Q: The target is a bacterial T9SS type A sorting domain-containing protein, with the sequence MVDAARPNPFATRTSIRLTLDAAAAVDVGVYDLAGRRLATLHAGPLAIGVHTFDWDGRPDDGGAVRSGVYFVRAGVVGHPATTQKLVMVRGD

The starting binder is a 94-residue minibinder: QNEKLSLASVLKAIVKLSDTGISGKKIEEAVEPKFAEIIKNLSKEVLKALLEFVEDNIEGAEEFKKLEKAEFVDPNLLFIFKIFGKLLKKRLNQ

Structure prediction before any mutation:
Amino acid sequence: MVDAARPNPFATRTSIRLTLDAAAAVDVGVYDLAGRRLATLHAGPLAIGVHTFDWDGRPDDGGAVRSGVYFVRAGVVGHPATTQKLVMVRGD
Amino acid sequence: QNEKLSLASVLKAIVKLSDTGISGKKIEEAVEPKFAEIIKNLSKEVLKALLEFVEDNIEGAEEFKKLEKAEFVDPNLLFIFKIFGKLLKKRLNQ
């Protein structure tokens, strides 16, 4: 189960919490409005319990950091994927 | 006024409206009064900044779609951005 990101909106960094009832392979990615995958927050097995992933608004490829709406999507093997909307308002 | 607070309020409203399950013309009818109220007292300088922001997001999404590489798309959210852009243009022309 993926909880809503906190803080949200965020300016510099947000945290996403995932709770697993059993060990599973997990993929957590961040996507932009166009559906482009910008960042991988986690890929691989996770134990039972609560896991926290941080995102600082930066794409993995070093592209521009822009205010906007983004999506965090968590895929847990054996379960439907879940998606939460992120709101980033970057200050200059 | 405070551009950061205005942008945050607009983005939160867009996200909230995208989660309603309403689509098509009904979304436009639901969002227009709320967007009109949000921009009602904003200066032309703030309105221009918001429009530039909105158009950058729309243009980027449409360009990426042409590459056929999108892994995830929220069509309601993009449509709502387009509605907001039209209202901003209308307000700036008055």

Where is the site?

A: It spans target strand residues Gly68, Val69, Phe71, Lys85 and Val87, and loops including Asn8, Pro9, Leu33 to Arg36, Ser67 and Val89 to Gly91. All structures and outcomes here are computed, not measured. The starting binder, our first incumbent, has no reliable pose.

Q: Will Phe53 to His in binder helix 3, with Asp74 to Glu in a loop, strengthen engagement?

A: No, predicted binding weakens. Neither design docks convincingly, so contacts cannot say why.

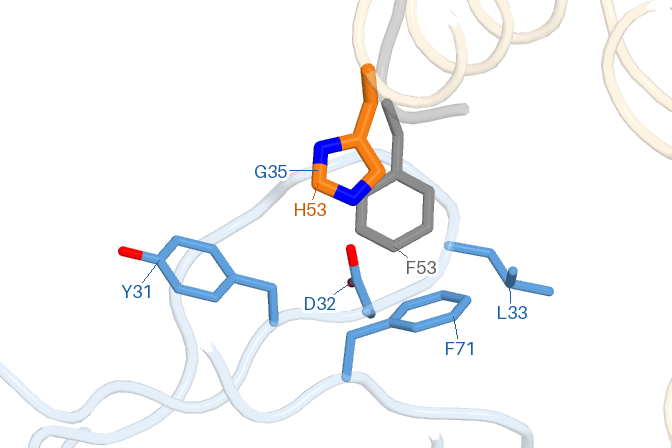
Phe53 to His near target Tyr31, Leu33 and Phe71, with the old binder overlaid on the new pose (old side chain gray, new orange, target blue). The close-ups each come from a single predicted structure, whose polar contacts are dashed; the discussion ignores those that don't recur across predictions.

Q: Is binding impaired by Ala8 to Tyr in helix 1?

A: Yes, in the prediction. The side chain grows much larger, but the pose remains uncertain.

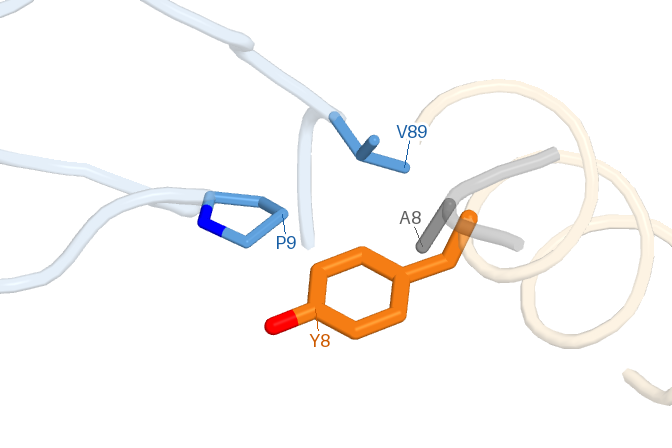
Ala8 to Tyr, with target Pro9 and Val89.

Q: Rate Lys4 to Gly in helix 1, Gly60 to Ile in helix 3 and Asp74 to Met.

A: Harmful, as modelled. There are still no dependable contacts to interpret.

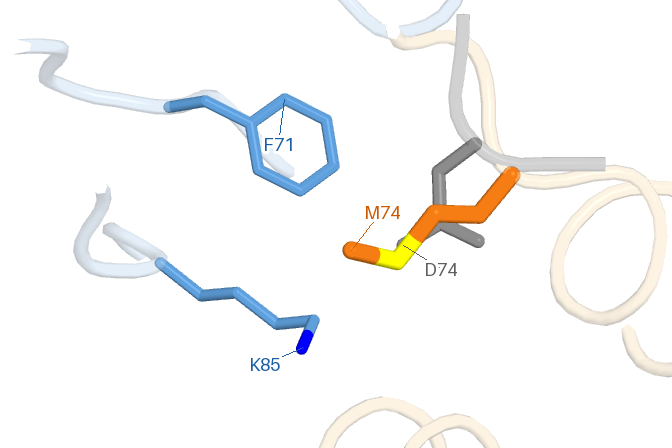
Asp74 to Met, with target Phe71 and Lys85.

Q: Will Ala61 to Leu in helix 3, with Glu71 to Gly in a loop, tighten binding?

A: No, it is expected to loosen, and the binder's placement stays unresolved.

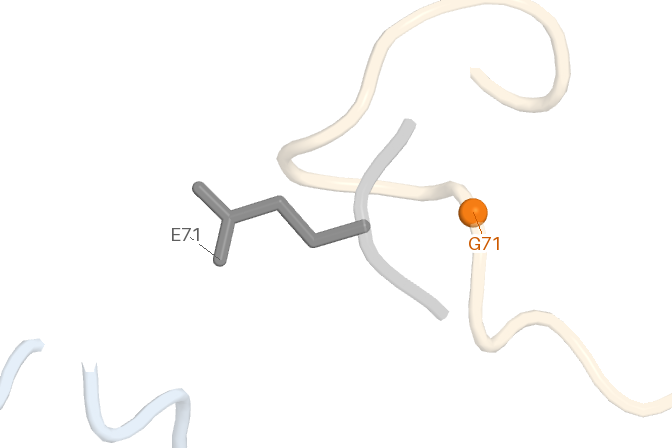
Glu71 to Gly, with the old binder overlaid on the new pose and no target residue close enough to draw.

Q: Does Lys4 to Asn impair binding?

A: Yes, computed binding falls. Removing this charge alone yields no credible pose.

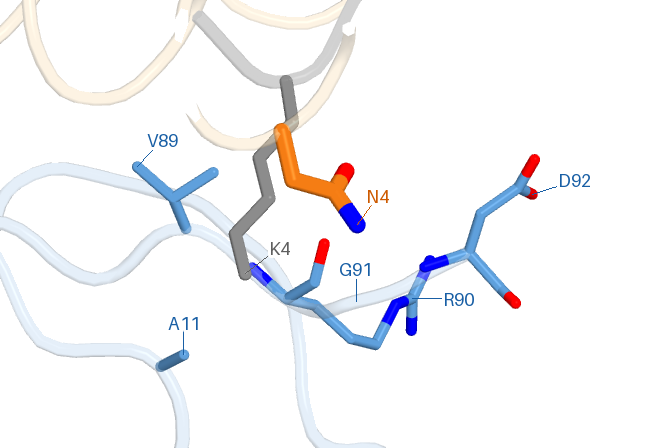
Lys4 to Asn, with target Val89, Arg90 and Gly91.

Q: How does Phe64 to Leu in helix 3 rate?

A: Harmful, by prediction, again with no trustworthy pose to explain it. The starting design remains the incumbent.

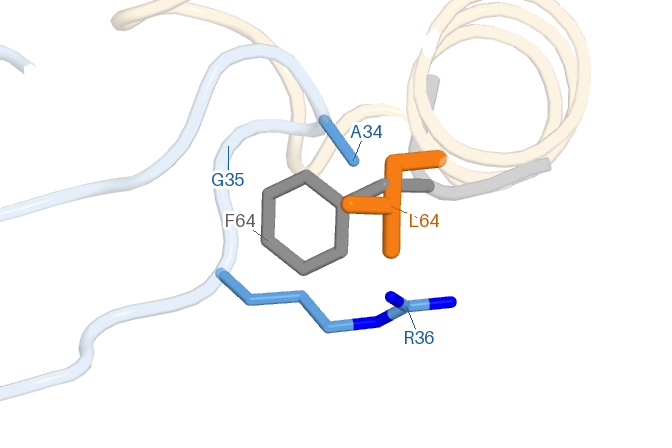
Phe64 to Leu near target Ala34, Gly35 and Arg36, with the old binder overlaid on the new pose.

Q: Will Lys4 to Asn, Lys12 to Met and Val15 to Thr, all in helix 1, strengthen engagement?

A: Yes, predicted binding improves, and this variant becomes the incumbent. A defined pose appears. Binder Asn4 rests against target Val89 and hydrogen-bonds to the Arg90 backbone, Met12 meets target Asn8, Pro9 and Val87, and Thr15 meets Val69 and Lys85. Uncharged methionine plausibly suits that largely nonpolar patch better than lysine. Asn4 alone does not help, but the contributions cannot otherwise be separated.

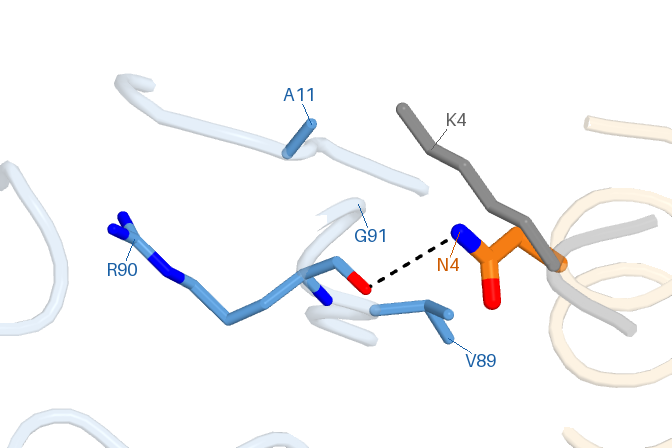
Lys4 to Asn, with target Ala11, Val89, Arg90 and Gly91.

Q: Is binding impaired by Phe72 to Leu in the binder's loop?

A: Yes, severely, according to the model. Phe72 lies against target Tyr31, Phe71, Arg73 and Thr83, with a backbone hydrogen bond to Gly35. With leucine, the reliable pose is lost. The broad ring probably supplies packing that a smaller, branched side chain cannot.

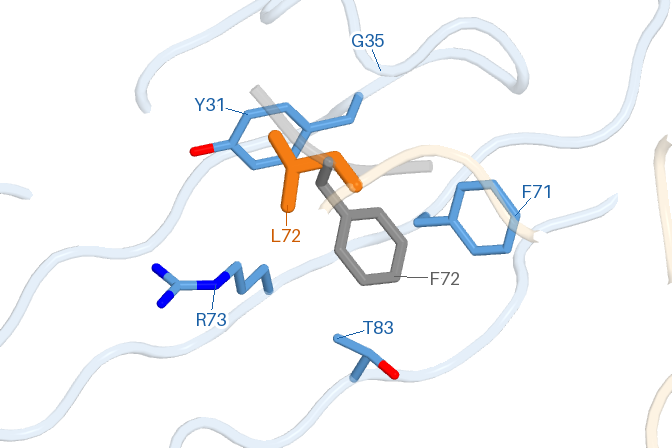
Phe72 to Leu, with target Tyr31, Phe71, Arg73 and Thr83.

Q: Rate Phe53 to Trp, with Ala70 to Ile in the loop.

A: Harmful, as computed. In the incumbent, Phe53 touches target Gly68 and Ala70 touches Gly35; the variant no longer docks convincingly. Packing against glycine means approaching the backbone closely, so either larger side chain could cause crowding.

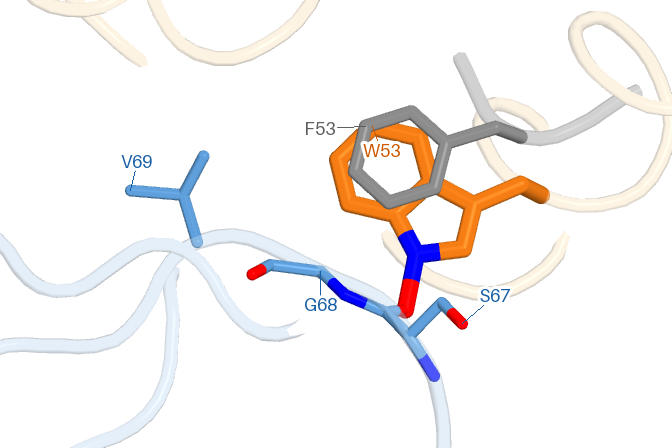
Phe53 to Trp, with target Ser67, Gly68 and Val69.

Q: Will Phe53 to Ile let the binder engage more strongly?

A: Yes, more strongly in the prediction, and it is carried forward. The contact shifts from target Gly68 to Ser67. Binder Asn57 gains a hydrogen bond to the Ser67 backbone and binder Glu71 a salt bridge with target Arg37, while Asn4 loses its bond to Arg90. The smaller hydrophobic side chain may let helix 3 settle more snugly.

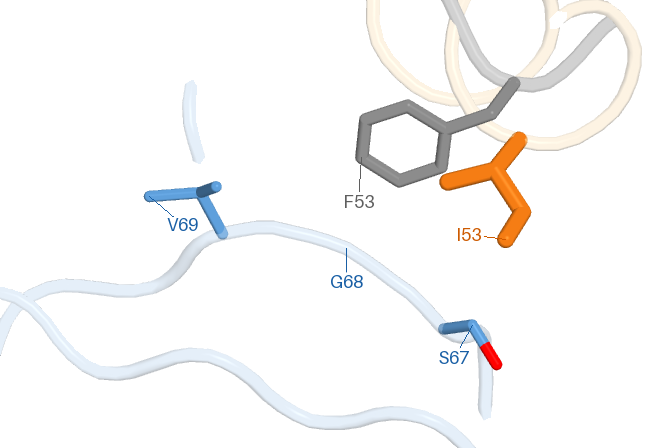
Phe53 to Ile, with target Ser67, Gly68 and Val69.

Q: Do Val10 to Ala in helix 1 and Leu77 to Phe in helix 4 impair binding?

A: Not at all; modelled binding is enhanced, and both stay. Position 10 has no persistent target contact either way. Phe77 keeps leucine's partners, target Leu33, Val69, Phe71 and Lys85, and binder Asp74 gains a salt bridge with Lys85. The ring may fill this hydrophobic patch better, though its effect is not isolated.

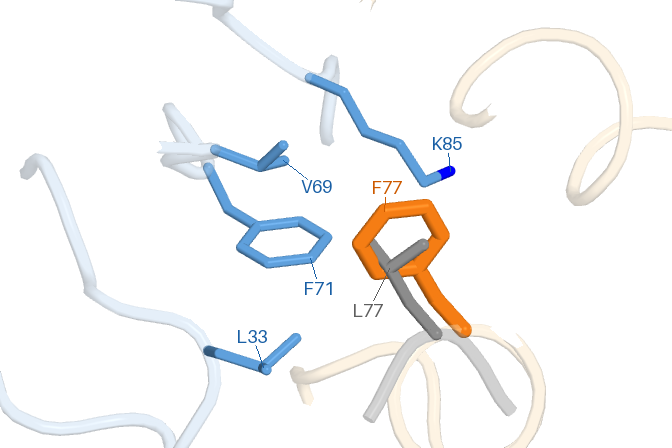
Leu77 to Phe, with target Leu33, Val69, Phe71 and Lys85.

Q: Rate Leu7 to Ile in helix 1 with Ala49 to Arg in helix 3.

A: Beneficial, the model suggests, giving a new incumbent. Ile7 touches target Val89 as leucine does. Ala49 has no lasting target contact, whereas the long arginine reaches the target's Arg90 backbone with a hydrogen bond. That bond or the reshaped packing could account for the gain.

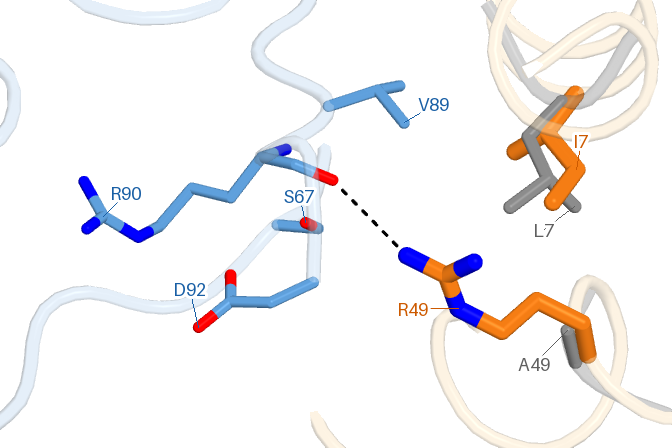
Leu7 to Ile and Ala49 to Arg, with target Ser67, Val89, Arg90 and Asp92.

Q: Will Phe64 to Asn and Leu67 to Lys, both in helix 3, strengthen engagement?

A: No, predicted binding is about the same, so the incumbent stands. Phe64 touches target Ala34 and Arg36, Asn64 only Arg36, and binder position 67 stays clear of the target. Binder Phe72 gains contact with target Arg73 while Asn57 loses its Ser67 bond, changes that may offset each other.

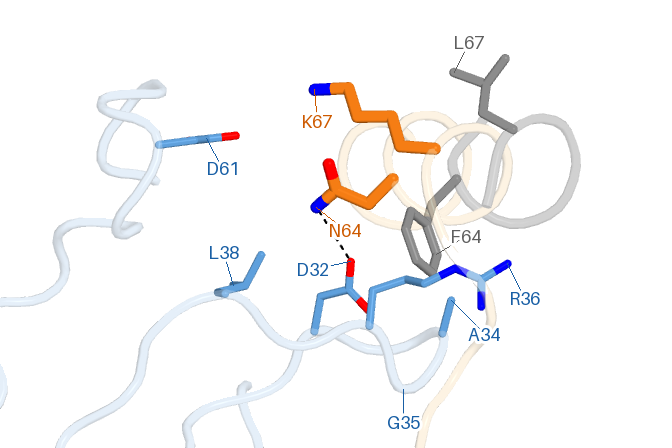
Phe64 to Asn and Leu67 to Lys, with target Asp32, Ala34, Arg36 and Leu38.

Q: Is binding impaired by Glu45 to Lys in helix 3 and Phe79 to Thr in helix 4?

A: No, it is predicted to improve, and both join the incumbent. Neither position contacts the target consistently, before or after, so contacts do not explain the gain.

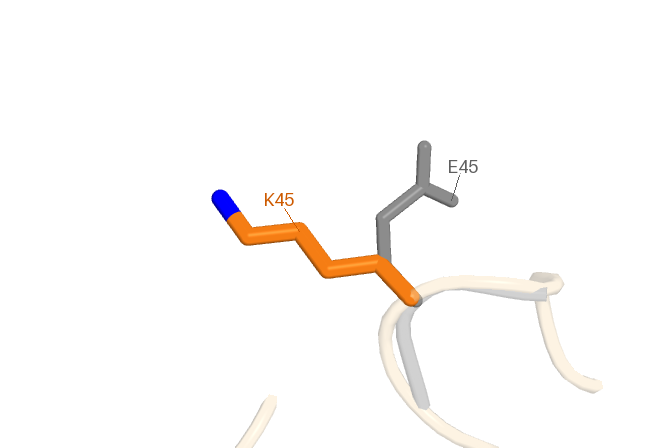
Glu45 to Lys, with no target residue close enough to draw.

Q: Rate Pro33 to Lys in helix 2 with Phe64 to Asn.

A: Harmful, as modelled, so neither is kept. Binder position 33 stays off the target. Asn64 retains the Ala34 and Arg36 contacts and adds a hydrogen bond to target Asp32, while binder Ser18 gains one to Lys85. Extra hydrogen bonds need not help, since they replace bonds to water, but the cause here is unclear.

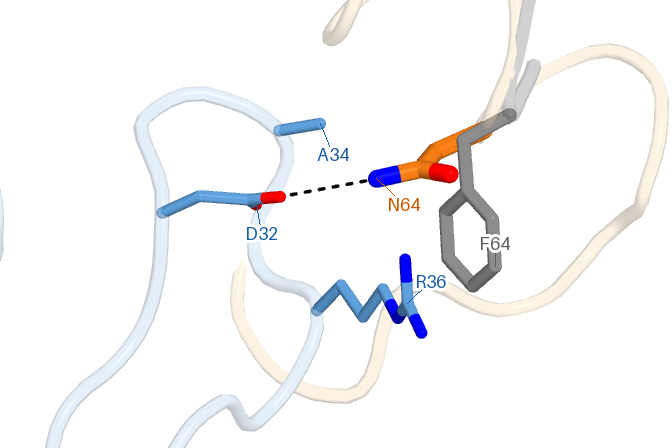
Phe64 to Asn, with target Asp32, Ala34 and Arg36.

Q: Will Glu29 to Lys in helix 2, with Phe64 to Asn, tighten binding?

A: No, it is expected to weaken. Position 29 has no stable target contact either way, and Asn64 keeps Arg36 but loses Ala34. Binder Ser18 bonds to target Lys85, binder Lys65 touches Ala34, and Asn57 trades its Ser67 bond for contact with Gly68. Asn64 never features in an improvement, hinting that the ring is useful, though other substitutions always accompany it.

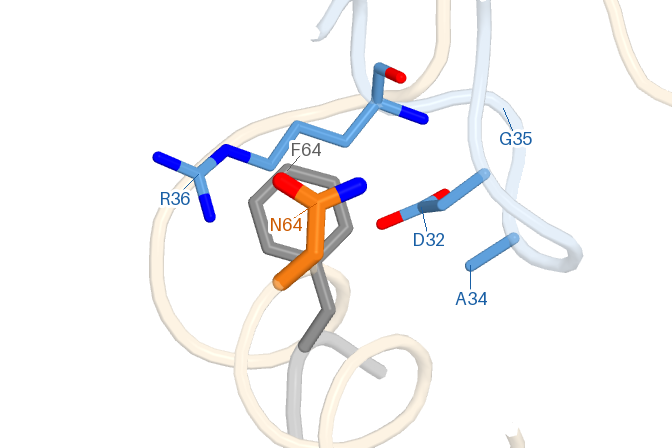
Phe64 to Asn, with target Asp32, Ala34, Gly35 and Arg36.

Q: Which design is best overall?

A: The incumbent that adds Lys45 and Thr79, which also carries Asn4, Ile7, Ala10, Met12, Thr15, Arg49, Ile53 and Phe77. It has a confident modelled interface and far better predicted binding than the start: QNENLSIASALMAITKLSDTGISGKKIEEAVEPKFAEIIKNLSKKVLKRLLEIVEDNIEGAEEFKKLEKAEFVDPNFLTIFKIFGKLLKKRLNQ

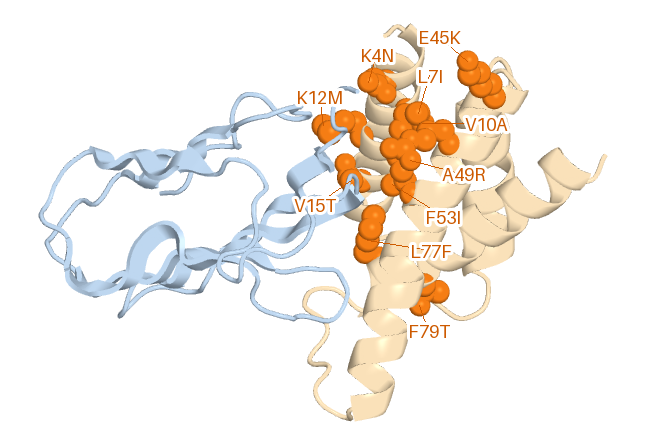
The final complex, with the target pale blue, the binder pale orange and substituted side chains as orange spheres.

Q: What does this target want from a binder?

A: The predictions favor a hydrophobic core with polar anchors. Binder Ile7, Ala8, Leu11 and Met12 cover target Pro9, Val69, Val87 and Val89, flanked by small, polar Asn4 and Thr15. Aromatic Phe77 and Phe81 cover target Leu33 and Val69, while Ala61 and Phe64 meet the Ala34 loop. Binder Asp19 and Asp74 supply negative charge for target Lys85, and Asn57 hydrogen-bonds to the Ser67 and Val69 backbone, with compact Ile53 alongside.

They also favor keeping Phe72, whose replacement by leucine costs an earlier incumbent its pose, although it is not among the final design's steady contacts. More tentatively, they argue against added bulk at binder positions 53 and 70, lysine at 12, and trading Phe64 for a small polar side chain.